Shaping a minibinder for a PemK/MazF family toxin

The target is a PemK/MazF family toxin from a type II toxin-antitoxin system in Pseudomonadota. Its binding site spans a helix running through Ala96, Leu99, Cys103, Val106 and Glu107, strands carrying Asp36, Ile38 and Ile77, and loops bearing Arg4, Arg30 and Tyr34.

Target sequence: MFERGDLLLIPFPFSDLSATKKRPVLVLTRPDAYGDFIALAVTSRPQTDHGIALAATDLVQGSLPLASWIRTDRAVILNASLVVKGFGRASERVIASALARLCAYVEQGGPEAQPSSSS

The starting binder has 64 residues and meets the site mainly with its first and third helices: QSLIDLFLDILEPALMRWRERKMRRRAREREREAREEPPLVASNEEVIEVIREALRIFRERLAQ

This is the structural model for those sequences.
């Protein structure tokens, strides 16, 4: 059983056959009657535009092995059956900030609102 | 904080409506041989639409 603010490991298919690669996510909603919840991707790659740096003081439980950023532009719908394990829990302040940033992103037109087609 | 709780109370039913629509679509596509239902996958557009739907309802309730 997990709740909003939990940091979970999910075997997310960002990579092709990465069944052994697990990705951290931040839970935004508790799982519903179907077991569905919304989470934000968490990455060790520094973010400049749509990220919140996640410091150790932002956790009320657990720890982060690497410097991490919450991607406020990368929401996903997941099912509780995919959860490998929880490894931490972020503060309510972090949850509030992440939600506000995600909602602002959606209102600005969502993904790829930025014209950054450099190559 | 209380605005966050209000928004989440709206977002959770919006997510359930997405799940129900997705199940109806899968039933029509006959992907039903599994002994148990496989996890559903949302596209990025579907996630954004769920959030956008919740935001629209949220604004309507704040305007009342």

The structures and binding effects described here all come from prediction, not measurement. Each round makes one swap in the current lead, the best design so far, and compares the two.

Round one tries R19F. Arg19, in the binder's first helix, lies against the target's Tyr34 and Asp36 and forms a salt bridge with the latter. Predicted binding is weaker, so arginine stays. Phenylalanine still touches Asp36 but cannot pair with its charge, and the binder's Glu20 loses its hydrogen bond to Tyr34. The missing salt bridge is the likely cost.

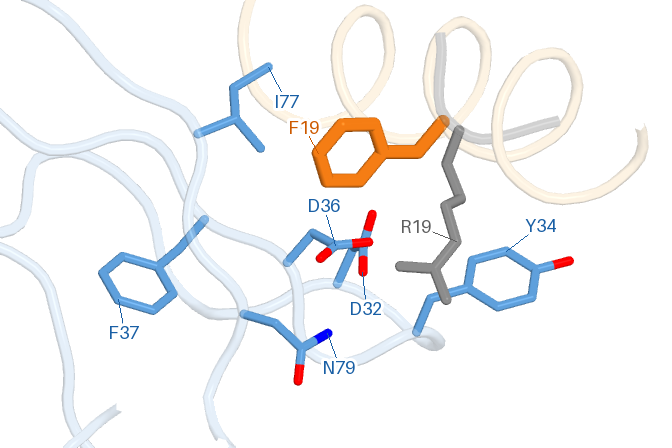
R19F near the target's Tyr34 and Asp36, with the old side chain gray, the new one orange and target residues blue. Here and below, any dashes link polar atoms that lie close in one sampled model; the text counts only contacts that most of the models share.

Round two makes L15F, one turn earlier in the same helix, where leucine nestles against the target's Asp36, Phe37, Ile38 and Ile77. The predicted effect is negative, and the swap is dropped. The ring reaches the same partners, but the binder's Glu20 and Met23 stop packing against the target's Tyr34. Despite some new contacts from the third helix, the extra bulk may keep the first from settling.

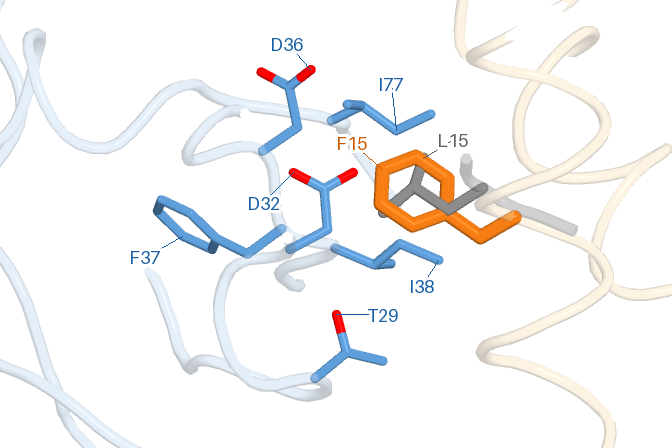
L15F among the target's Asp36, Phe37, Ile38 and Ile77.

Round three turns to the binder's third helix with V50F. Val50 only grazes the target's Ile38 and Ile77. Predicted binding is about the same, and the lead stands. Phenylalanine now rests on Ile38, and the binder's Asp9 gains salt bridges to the target's Arg4 and Arg30, but contacts elsewhere with its Tyr34, Val76 and Ile77 slip away. Gains and losses may simply cancel.

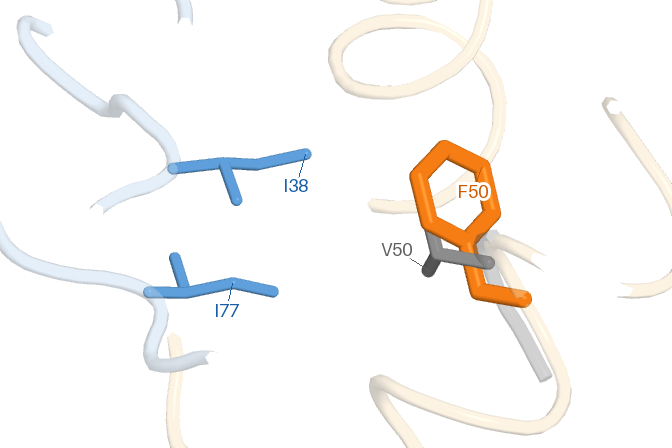
V50F beside the target's Ile38 and Ile77.

In round four, L55V shortens a third-helix side chain that sits against the target's Cys103, Val106 and Glu107. The computed effect is neutral, so leucine is kept. Valine no longer reaches Val106 but holds on to Cys103 and Glu107, which suggests that a smaller hydrophobic group covers enough of this surface.

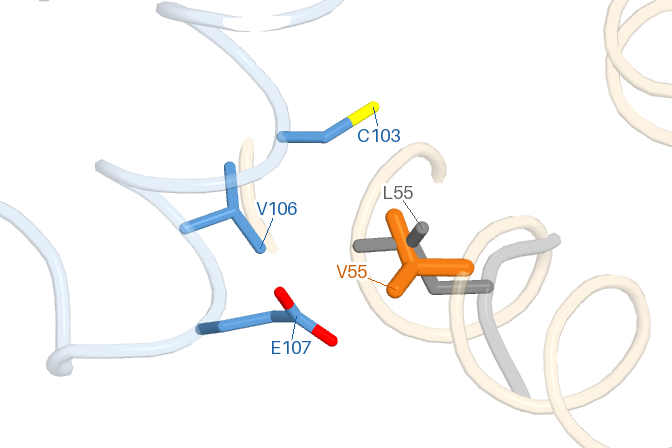
L55V facing the target's Cys103, Val106 and Glu107.

Round five brings N44P, at the start of the binder's third helix, where asparagine just brushes the target's Arg74. The predicted effect is strongly positive, and this design becomes the current lead. Proline makes no lasting contact with the target, though far away the binder's Glu12 gains a hydrogen bond to the backbone of the target's Arg30. Local contacts do not explain the gain. Proline often suits the first turn of a helix, so it may steady the binder's shape.

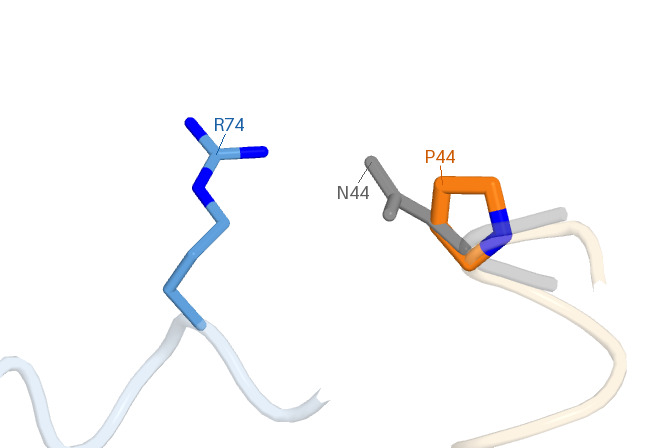
N44P near the target's Arg74.

Round six applies R19F to the lead carrying Pro44. The binder's Arg19 still touches the target's Tyr34 and makes its salt bridge with Asp36. This time the swap is computed to be highly unfavorable, and it is discarded. The variant has no reliably predicted placement on the target, so its contacts cannot be read, but losing the charge pair is again a plausible cause.

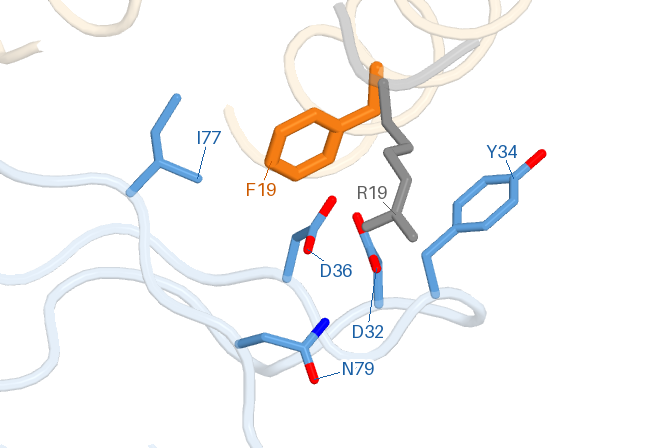
R19F, overlaid on the earlier design's pose, near the target's Tyr34 and Asp36.

Round seven tests V47A. This valine in the binder's third helix presses on the target strand made of Ala75, Val76 and Ile77. Predicted binding comes out weaker, leaving the lead unchanged. Alanine keeps the same neighbors, yet the binder's Glu12 loses its hydrogen bond to the target's Arg30 backbone, and its Arg19 packs less well on Asp36. A lone methyl group probably fills the space too loosely to support the wider interface.

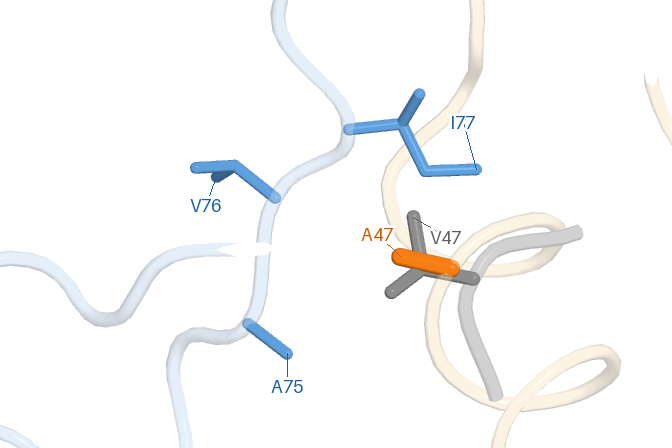
V47A against the target's Ala75, Val76 and Ile77.

Round eight is L15V, at the binder leucine that contacts the target's Asp36, Phe37, Ile38 and Ile77. The prediction shows no real change, and Leu15 remains. Valine gives up Phe37 and keeps the rest, while the binder's Arg19 loses some packing on Asp36. This spot seems to accept a smaller aliphatic side chain more readily than an aromatic one.

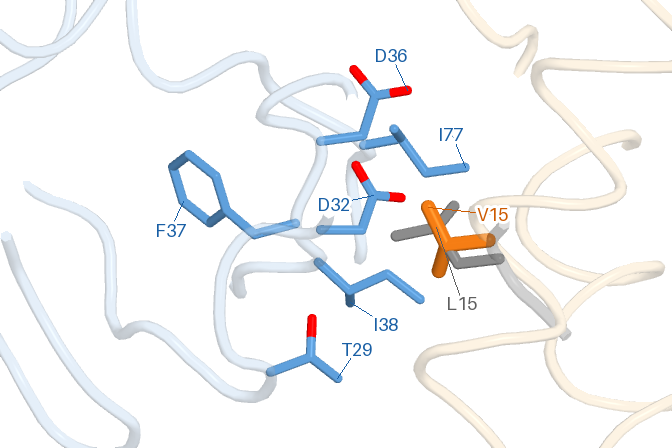
L15V with the target's Asp36, Phe37, Ile38 and Ile77.

With I51V, round nine trims a third-helix isoleucine that leans on the target's Leu102 and Val106. Predicted binding holds level, so the swap is not taken up. Valine touches Val106 but not Leu102, and the binder's Arg52 picks up a hydrogen bond to the Val106 backbone. That bond may make up for the lost packing.

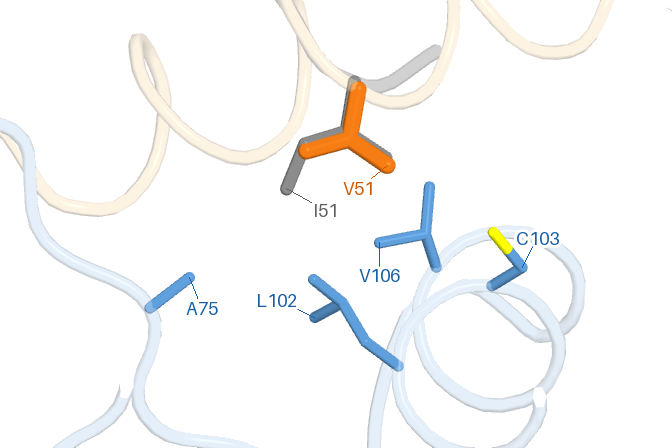
I51V next to the target's Leu102 and Val106.

Round ten makes D5E, lengthening an acidic side chain early in the binder's first helix that forms a salt bridge with the target's Arg4. Predicted binding is stronger, and the design with N44P + D5E becomes the current lead. Curiously, Glu5 has no persistent contact with the target, so its own contacts offer no explanation. Glutamate generally favors helices more than aspartate does, which may help. In this design, the binder's Asp9 and Glu12 pair with the target's Arg4 and Arg30.

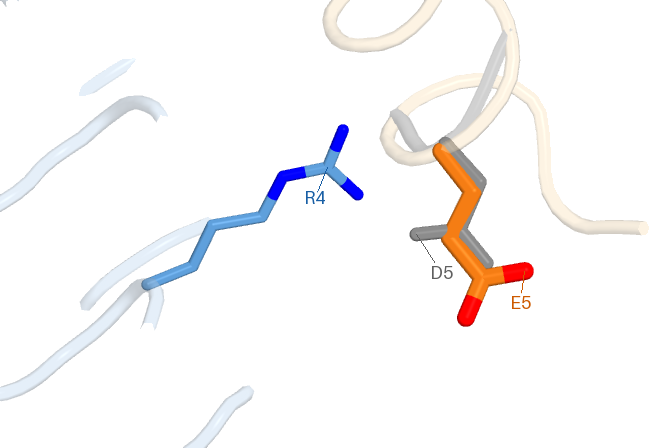
D5E near the target's Arg4.

Round eleven puts R19F into this new lead, where the binder's Arg19 again contacts the target's Tyr34 and pairs with Asp36. The predicted effect is sharply negative, and arginine is retained. Phenylalanine touches both residues, but the salt bridge is gone and the binder shifts position. Its Pro39 and Leu40 find the target's Phe12, while its Asp9 lets go of the target's Arg30. Across these backgrounds, packing alone appears to be a poor substitute for the charge.

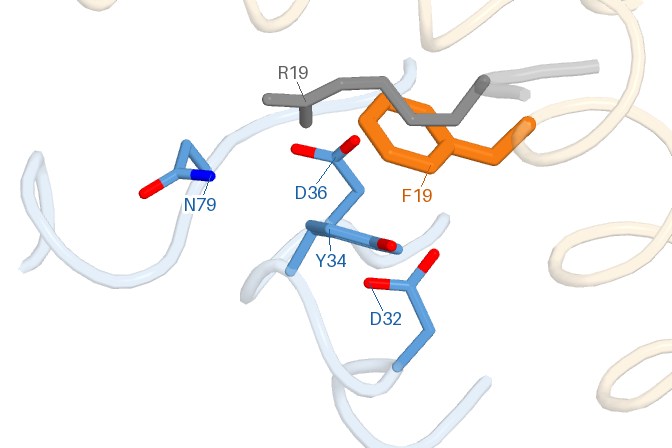
R19F alongside the target's Tyr34, Asp36 and Asn79.

Round twelve revisits V47A. In the current lead, the binder's Val47 touches the target's Ile38 as well as Ala75, Val76 and Ile77. Predicted binding is much weaker, so valine stays. Alanine falls short of Ile38, and the binder's Asp9 and Glu12 lose salt bridges to the target's Arg4, with Asp9 also parting from Arg30. As before, underfilling this spot seems to loosen distant contacts.

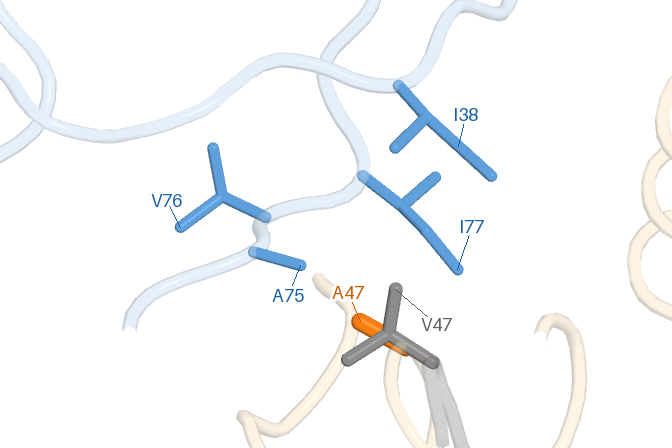
V47A by the target's Ile38, Ala75, Val76 and Ile77.

Round thirteen tries L55E, placing a charge where the binder's leucine now rests on the target's Cys103 and Glu107. The swap is computed to be very unfavorable and is set aside. No dependable bound arrangement emerges. Since valine was tolerated here, the likely trouble is chemistry: glutamate gives up hydrophobic packing and would bring a negative charge close to Glu107.

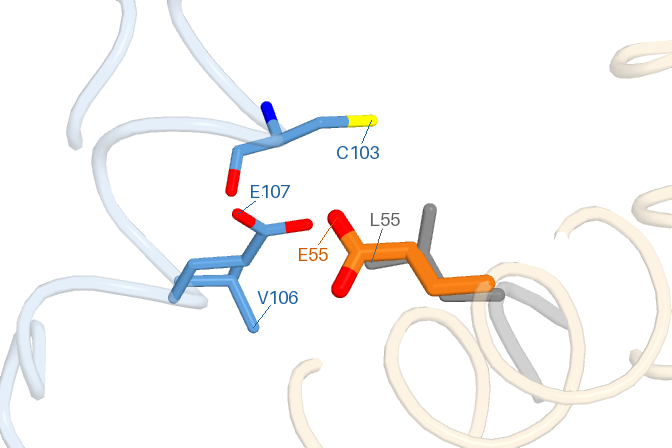
L55E opposite the target's Cys103, Val106 and Glu107.

Round fourteen makes W18E in the binder's first helix, where tryptophan lies over the target's Ile77. The predicted effect is negative by a wide margin, and Trp18 is kept. Glutamate finds no steady partner, and the binder's Asp9 and Glu12 both lose salt bridges. Removing the large ring probably uncovers Ile77, and an acid may be unwelcome near the target's Asp36.

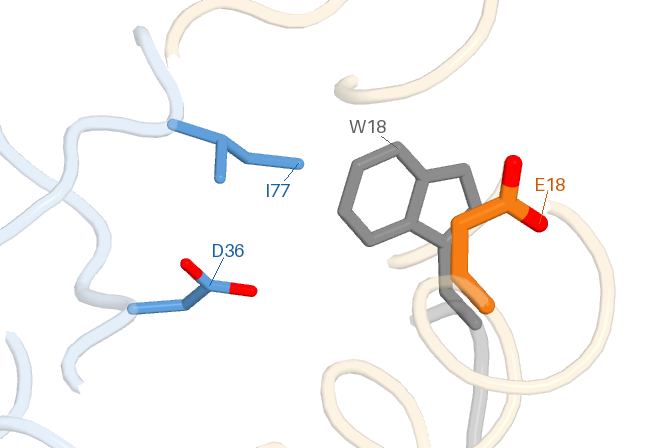
W18E near the target's Asp36 and Ile77.

In round fifteen, L15Y replaces the binder leucine lodged against the target's Asp36, Phe37, Ile38 and Ile77. Predicted binding is far weaker, and the lead is unchanged. The model cannot place this variant with confidence. With valine tolerated and phenylalanine disfavored, crowding is the simplest reading, perhaps worsened by having to bury tyrosine's hydroxyl group.

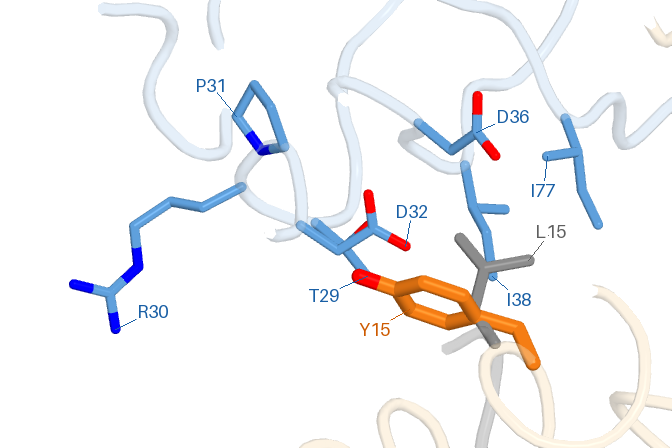
L15Y surrounded by the target's Thr29, Asp32, Asp36, Ile38 and Ile77.

Round sixteen tries M16L, at a first-helix methionine that touches the target's Tyr34. The computed effect is negligible, and methionine stays. Leucine also contacts Tyr34. The binder's Glu20 loses its hydrogen bond to that ring while its Leu55 gains contact with the target's Val106, so either hydrophobic side chain appears to serve.

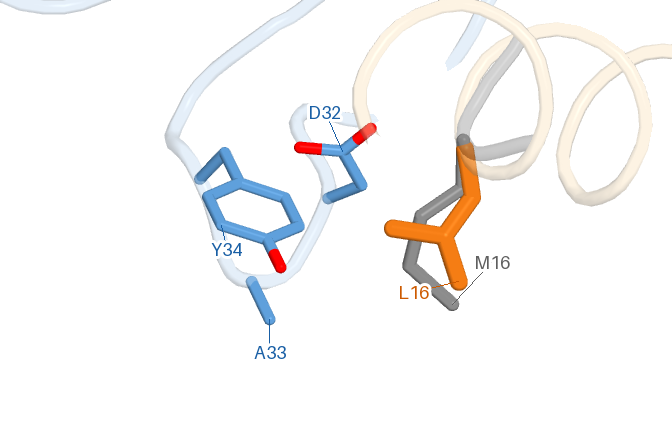
M16L beside the target's Asp32, Ala33 and Tyr34.

The best design overall carries N44P + D5E. Its interface is confidently modelled, and its predicted binding is much stronger than that of the starting design.

Final sequence: QSLIELFLDILEPALMRWRERKMRRRAREREREAREEPPLVASPEEVIEVIREALRIFRERLAQ

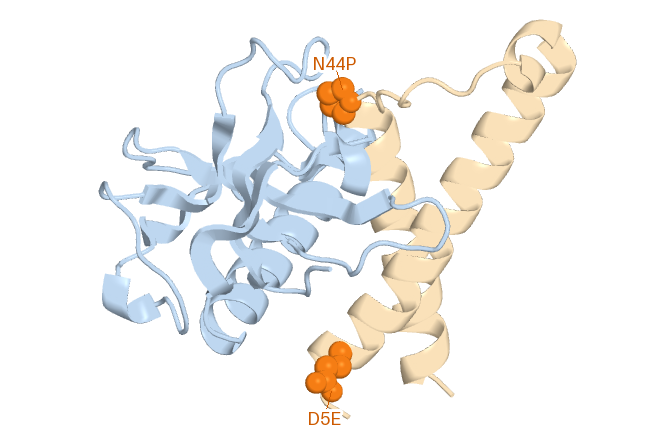
The final complex, with the target pale blue, the binder pale orange and the changed side chains, Glu5 and Pro44, as orange spheres.

For this target, the predictions favor a well-fitted hydrophobic center. The binder's Leu15, Trp18 and Val47 cover the strands around the target's Ile38 and Ile77. Position 15 suits leucine or valine, position 18 does much better with tryptophan than glutamate, and position 47 prefers valine to alanine. Along the target's helix, binder positions 51 and 55 suit aliphatic side chains and tolerate valine, while Ile4, Phe7, Leu8 and Ile48 add packing that was never varied.

Around that center, the predictions favor complementary charges, most clearly the binder's Arg19 against the target's Asp36. The binder's Asp9 and Glu12 also meet the target's Arg4 and Arg30, and its Arg59 meets Glu107, though these were not swapped. Methionine or leucine at binder position 16 covers the target's Tyr34. Proline at 44 and glutamate at 5 improve predicted binding without steady target contacts, possibly by supporting the binder's helices. The swaps to avoid, by these predictions, are aromatic rings at 15, phenylalanine at 19, alanine at 47 and glutamate at 18 or 55.